The target was a Rieske (2Fe-2S) protein from Actinomycetes.

Target sequence: MTVGAARLVQVAALADVPLGWVLKVRVGSRELAVAHNEDGIYVMDNSCTHAGGPVGDTRLKEGCFVECPWHNSVFDVRTGAVVRGPARKELKAYDVTVQDGKIFVSLPD

Starting nanobody, numbered sequentially along the chain: EVQLVESGGGLVQPGGSLRLSCVGSGRNLIDYAMGWYRQAPGQEPEFLARIYGEGYPRYADSVKGRFTISRDLAKSTVYLQMDYLKPEDTAVYYCNAREYNSKAEAWGQGTQVTVSS

All structures and effects described here came from computational prediction, and none was measured.

The first mutant, carrying Y52D and Y100F, scored below the starting design, which remained the incumbent. In the binder, Y52 of CDR2 had packed against target L19 and E38, and Y100 of CDR3 against target L14, H36 and V98. The mutant could not be placed reliably. Putting an aspartate near the acidic E38 may have been costly, as may removing the hydroxyl at binder position 100, but the two effects could not be separated.

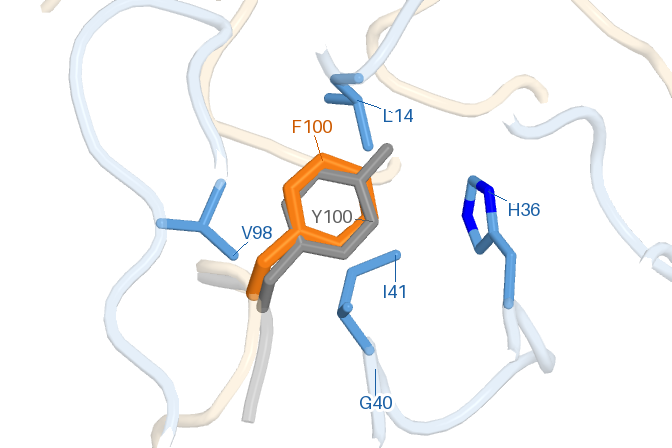
Y100F is shown with target L14, H36, G40, I41 and V98, with the old side chain in gray, the new one in orange and target residues in blue. Dashes in these pictures mark polar contacts in a single prediction; the text counts only contacts that most of the models share.

D31N, in CDR1, scored about level with the incumbent and was not kept. Like the aspartate, the asparagine lay against target Q99 and hydrogen-bonded to the backbone of target D100 and G101. It removed a like-charge pairing with D100, and binder Y100 gained a hydrogen bond to target H36, without net benefit. The charge at this position therefore seemed to matter little.

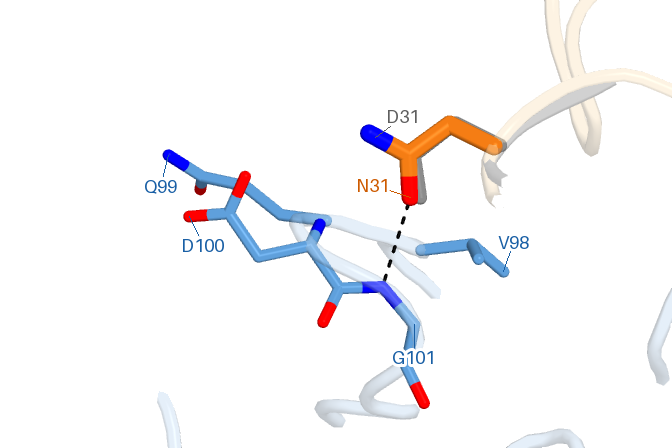
D31N is shown beside target V98, Q99, D100 and G101.

Y100W brought a predicted loss. The binder's tyrosine had fitted against target L14, H36 and V98, whereas the tryptophan mutant had no dependable binding mode. The larger indole may have been too bulky for a site bordered by several target side chains.

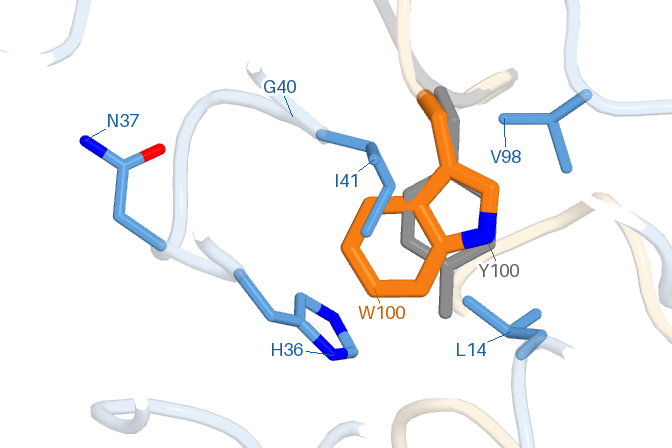
Y100W, superimposed on the earlier design's pose, is shown with target L14, H36, N37, G40, I41 and V98.

With E54V, in CDR2, the design scored above the incumbent and replaced it. Both glutamate and valine packed against A15, in a helical stretch of the target. Since the partner was unchanged, the gain probably reflected a better chemical match: an alanine methyl group offers nothing to a carboxylate but suits a small hydrophobic side chain.

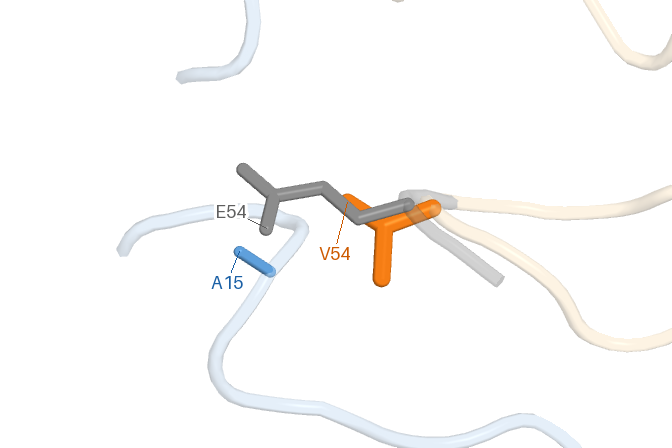
E54V is shown next to target A15.

Combining Y56V with N101V produced a large predicted loss. Binder Y56, in CDR2, had covered the target loop residues P18 and L19, while binder N101, in CDR3, had hydrogen-bonded to the backbone of target I41. The mutant's position on the target was uncertain. Valine has neither the broad ring of tyrosine nor the polar amide of asparagine, so either mutation could have been responsible.

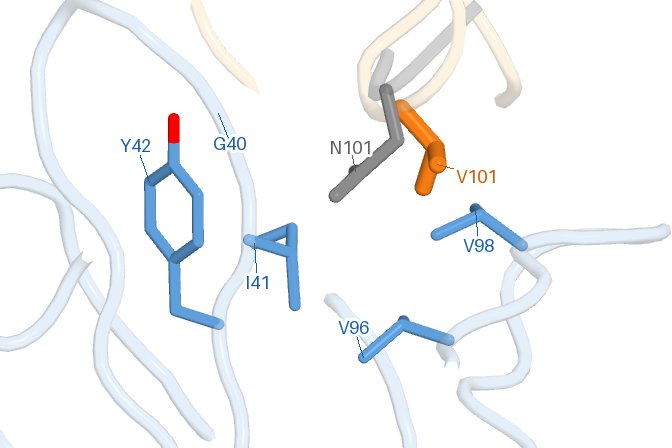
N101V is shown among target G40, I41, Y42, V96 and V98.

The I30F and Y56I mutant scored far below the incumbent. Binder I30, in CDR1, had rested against target L14, D100 and G101, and binder Y56 against target P18 and L19. No convincing complex emerged. Phenylalanine may have crowded the first site, or isoleucine may have been a poor substitute for a flat ring against proline; the pairing left this unresolved.

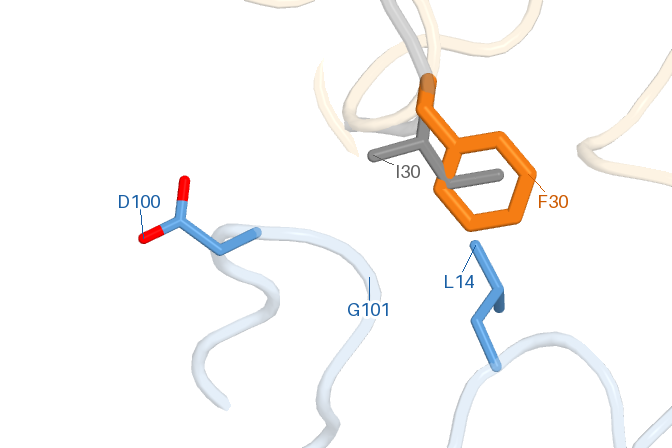
I30F is shown with target L14, D100 and G101.

I30V together with E99L gave a predicted gain, and this mutant became the incumbent. The shorter V30 still touched target D100 and G101 but no longer reached L14. Binder position 99, in CDR3, had no persistent target contact as either glutamate or leucine. Elsewhere, binder Y100 gained a hydrogen bond to target H36, and binder Y52 lost one to the backbone of target E38. These changes did not clearly explain the gain, and neither mutation could be credited alone.

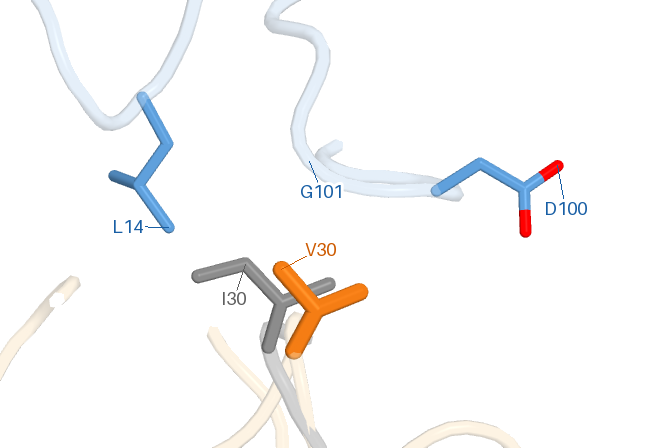
I30V is shown against target L14, D100 and G101.

A large predicted loss followed N101M. In the incumbent, the binder's asparagine hydrogen-bonded to the backbone of target I41 and packed against I41 and V96, both in strands. With methionine, the model found no reliable arrangement. Together with the earlier mutant containing N101V, this suggested that hydrophobicity could not replace a compact amide able to pair with the target backbone.

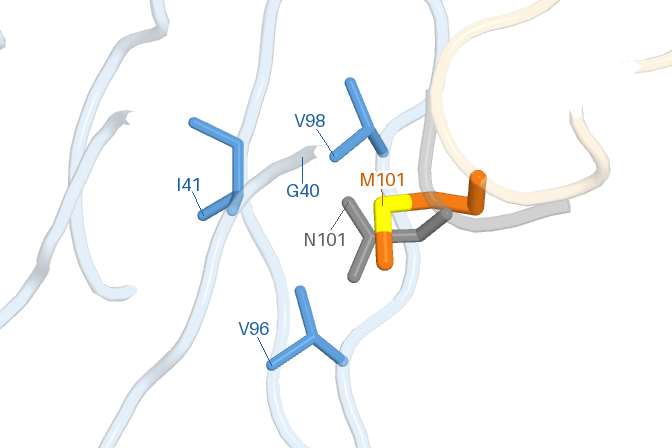
N101M is shown with target G40, I41, V96 and V98.

Y52W scored below the incumbent. Tryptophan retained the tyrosine's packing against target L19 and E38, and binder V54 gained a contact with target L14, so the contacts alone did not account for the loss. The larger ring may have fitted less well, or the tyrosine hydroxyl may have been useful near E38.

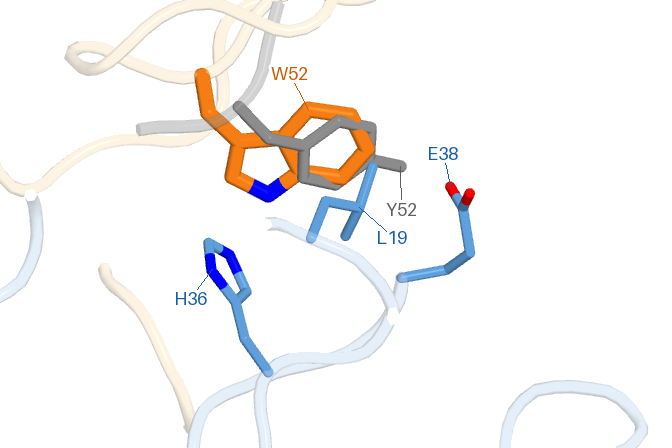
Y52W is shown beside target L19, H36 and E38.

R98N, in CDR3, fell far below the incumbent. The binder's arginine had only grazed target E38, although in the starting design it had hydrogen-bonded to that residue's backbone. The asparagine mutant could not be positioned with confidence. So light a contact did not explain so large an effect; the arginine may have supplied positive charge near E38 or supported the shape of CDR3.

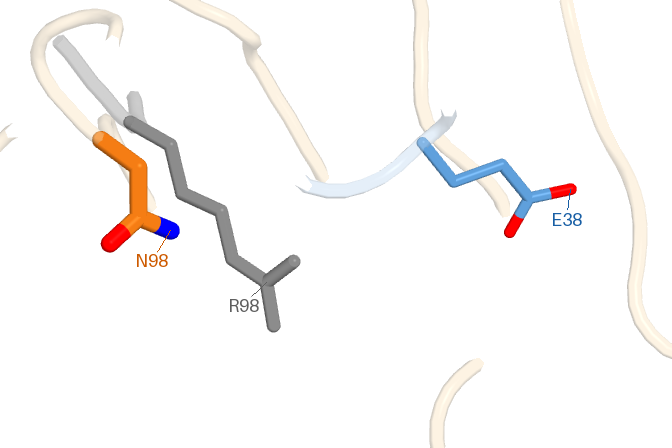
R98N is shown near target E38.

For G53S, in CDR2, the predicted loss was large. The binder's glycine had made only marginal contact with target L14 and H36, and the serine mutant had no well-defined placement. Even a small side chain may have obstructed the close approach of the target, or the loop may have needed a backbone conformation that glycine adopts most readily.

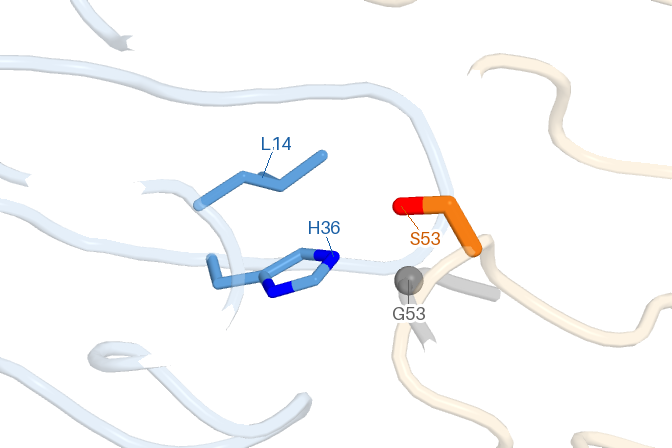
G53S is shown with target L14 and H36.

The mutant bearing D31K and R58H scored far below the incumbent. Binder D31 had packed against target Q99 and D100 and hydrogen-bonded to the backbone of D100 and G101. Binder R58, in CDR2, had lain against target L19 and formed a salt bridge with E38. No trustworthy complex was obtained. Lysine offered a charge complementary to D100 but cannot accept hydrogen bonds through its side chain, while histidine is shorter than arginine and mostly neutral. Either could have caused the loss.

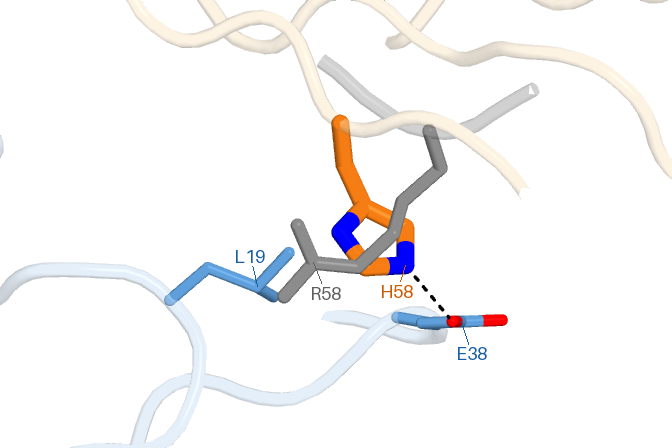
R58H is shown with target L19 and E38.

D31L also caused a large predicted loss. Leucine replaced the binder aspartate that had engaged the backbone of target D100 and G101, and the binding mode became uncertain. Both leucine and asparagine removed the like-charge pairing with D100, yet only asparagine was tolerated. This pointed to short, polar hydrogen-bonding groups as the requirement at position 31.

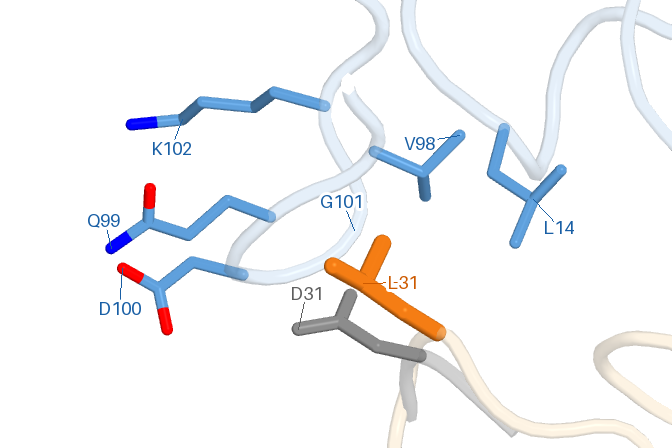
D31L, overlaid on the earlier design's pose, is shown with target L14, V98, Q99, D100, G101 and K102.

Y52V left the design scoring far below the incumbent. Valine kept the contact with target L19 but lost that with E38. Binder Y100 also lost its hydrogen bond to target H36 and its packing against H36 and I41, while binder N101 gained a contact with target G40. The ring at position 52 thus appeared to help seat CDR3 as well as to make contacts of its own.

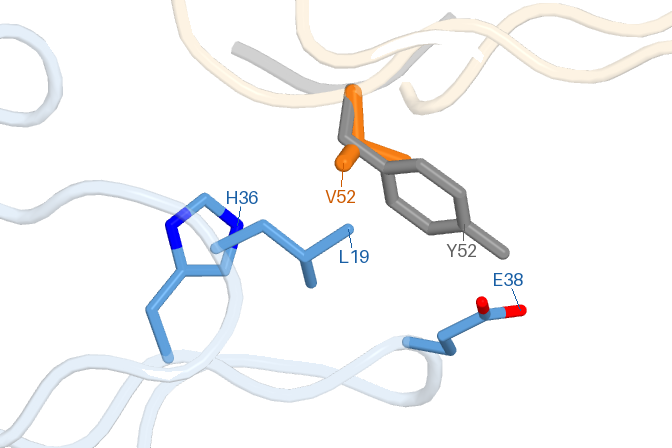
Y52V is shown beside target L19, H36 and E38.

Pairing Y56R with R58E resulted in a large predicted loss. The mutations removed the binder's aromatic cover over target P18 and L19 and its salt bridge to target E38, and no credible docking remained. A charged side chain on that hydrophobic patch and a glutamate facing E38 were both plausible liabilities, though their shares of the loss were unknown.

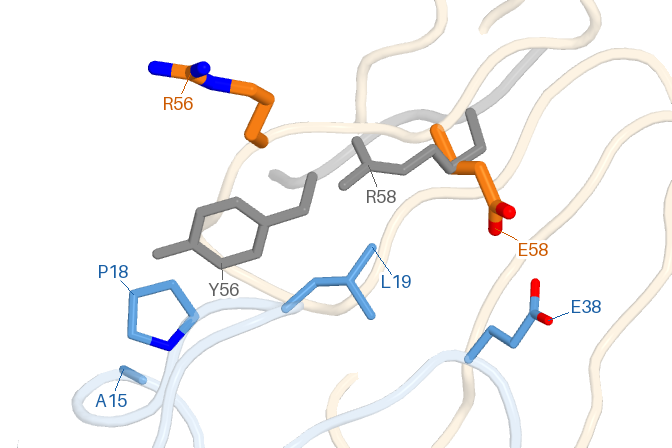
Y56R and R58E are shown with target A15, P18, L19 and E38.

V30L scored above the incumbent and took its place. Valine had touched target D100 and G101, whereas leucine packed against L14 and G101. Other CDR1 contacts changed too: binder R27 gained a hydrogen bond to the backbone of target V98, binder N28 gained one to target D100, and binder D31 lost its like-charge proximity to D100. The longer side chain probably restored hydrophobic packing on L14 while letting the loop settle more favorably.

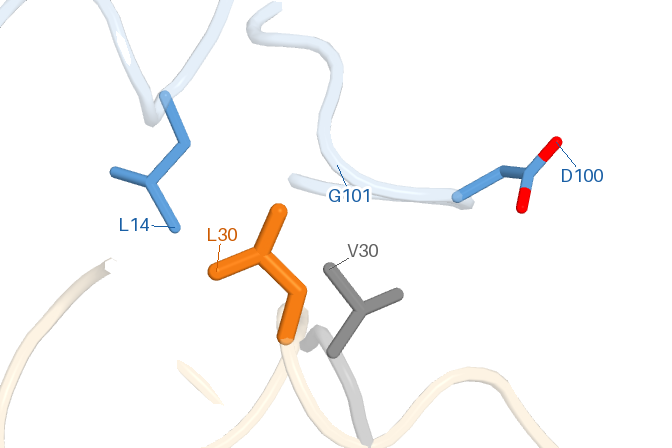
V30L is shown against target L14, D100 and G101.

With Y52G, the predicted loss was large. Removing the side chain took away the ring that had packed against target L19 and E38, and the binder could no longer be placed reliably. The result agreed with the other mutations at this position, where smaller residues appeared to leave the site underfilled and tryptophan was an imperfect substitute.

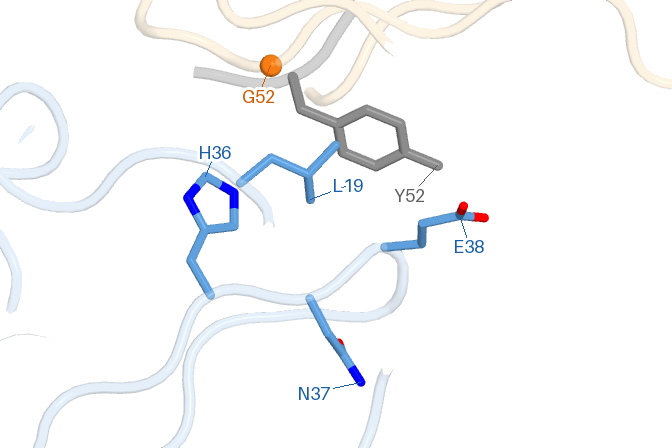
Y52G is shown with target L19, H36, N37 and E38.

R27L, in CDR1, scored far below the incumbent. The binder's arginine had hydrogen-bonded to the backbone of target V98, and the leucine mutant yielded no dependable complex. Leucine lacks arginine's reach and side-chain hydrogen-bond donors, and the loss of positive charge near the acidic target D100 may also have contributed.

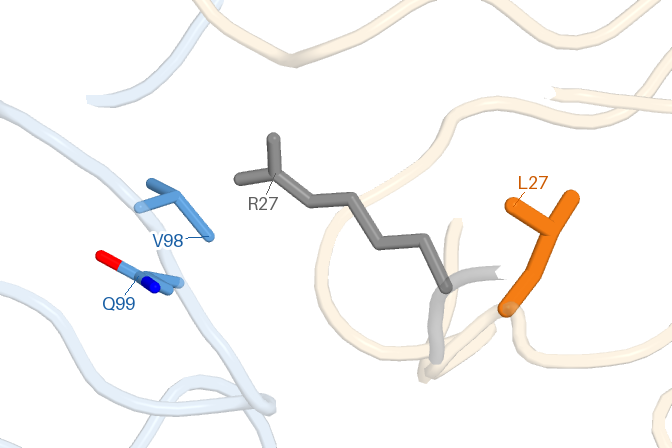
R27L, superimposed on the earlier design's pose, is shown near target V98 and Q99.

The best design overall was the incumbent established by V30L, which differed from the starting nanobody by I30L, E54V and E99L. It scored far above the starting design, and its interface was predicted with moderate confidence.

Final sequence: EVQLVESGGGLVQPGGSLRLSCVGSGRNLLDYAMGWYRQAPGQEPEFLARIYGVGYPRYADSVKGRFTISRDLAKSTVYLQMDYLKPEDTAVYYCNARLYNSKAEAWGQGTQVTVSS

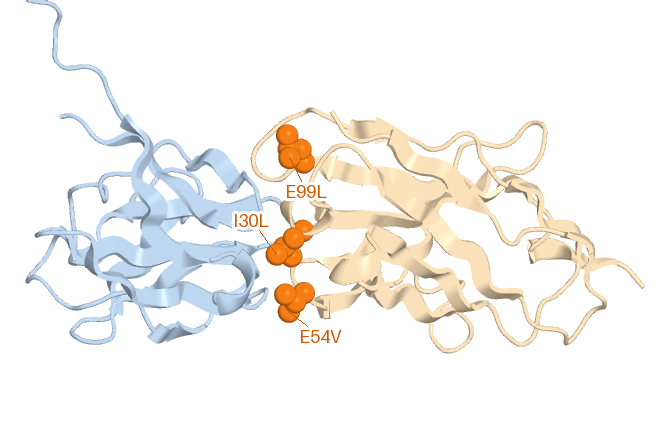
The whole final complex is shown with the target in pale blue, the binder in pale orange and the side chains that differ from the start as orange spheres.

Taken together, the predictions favored a binder that combined closely fitted hydrophobic packing with hydrogen bonds to the target backbone. In CDR1, they favored leucine at position 30 against target L14 and G101, and a short polar residue, aspartate or asparagine, at 31 for the backbone of target D100 and G101. Arginine was preferred at 27, where it reached the backbone of target V98, while binder N28, which was never mutated, bonded to target D100.

In CDR2, the preferred residues were tyrosine at 52 against target L19 and E38, glycine at 53, and a small hydrophobic residue at 54 against target A15. Binder Y56 over target P18 and L19 and binder R58 paired with target E38 also appeared important, although both were changed only in double mutants. In CDR3, the predictions favored arginine at 98 near target E38, tyrosine at 100 against target L14, H36, G40, I41 and V98, and asparagine at 101 for the backbone of target I41. Leucine at binder position 99 was carried along without evidence of a benefit of its own.

The predictions disfavored tryptophan at binder positions 52 and 100, small residues at 52, serine in place of G53, and shortening of R98. They also consistently disfavored hydrophobic replacements for binder R27, D31 and N101, the polar residues that bonded to the target's backbone.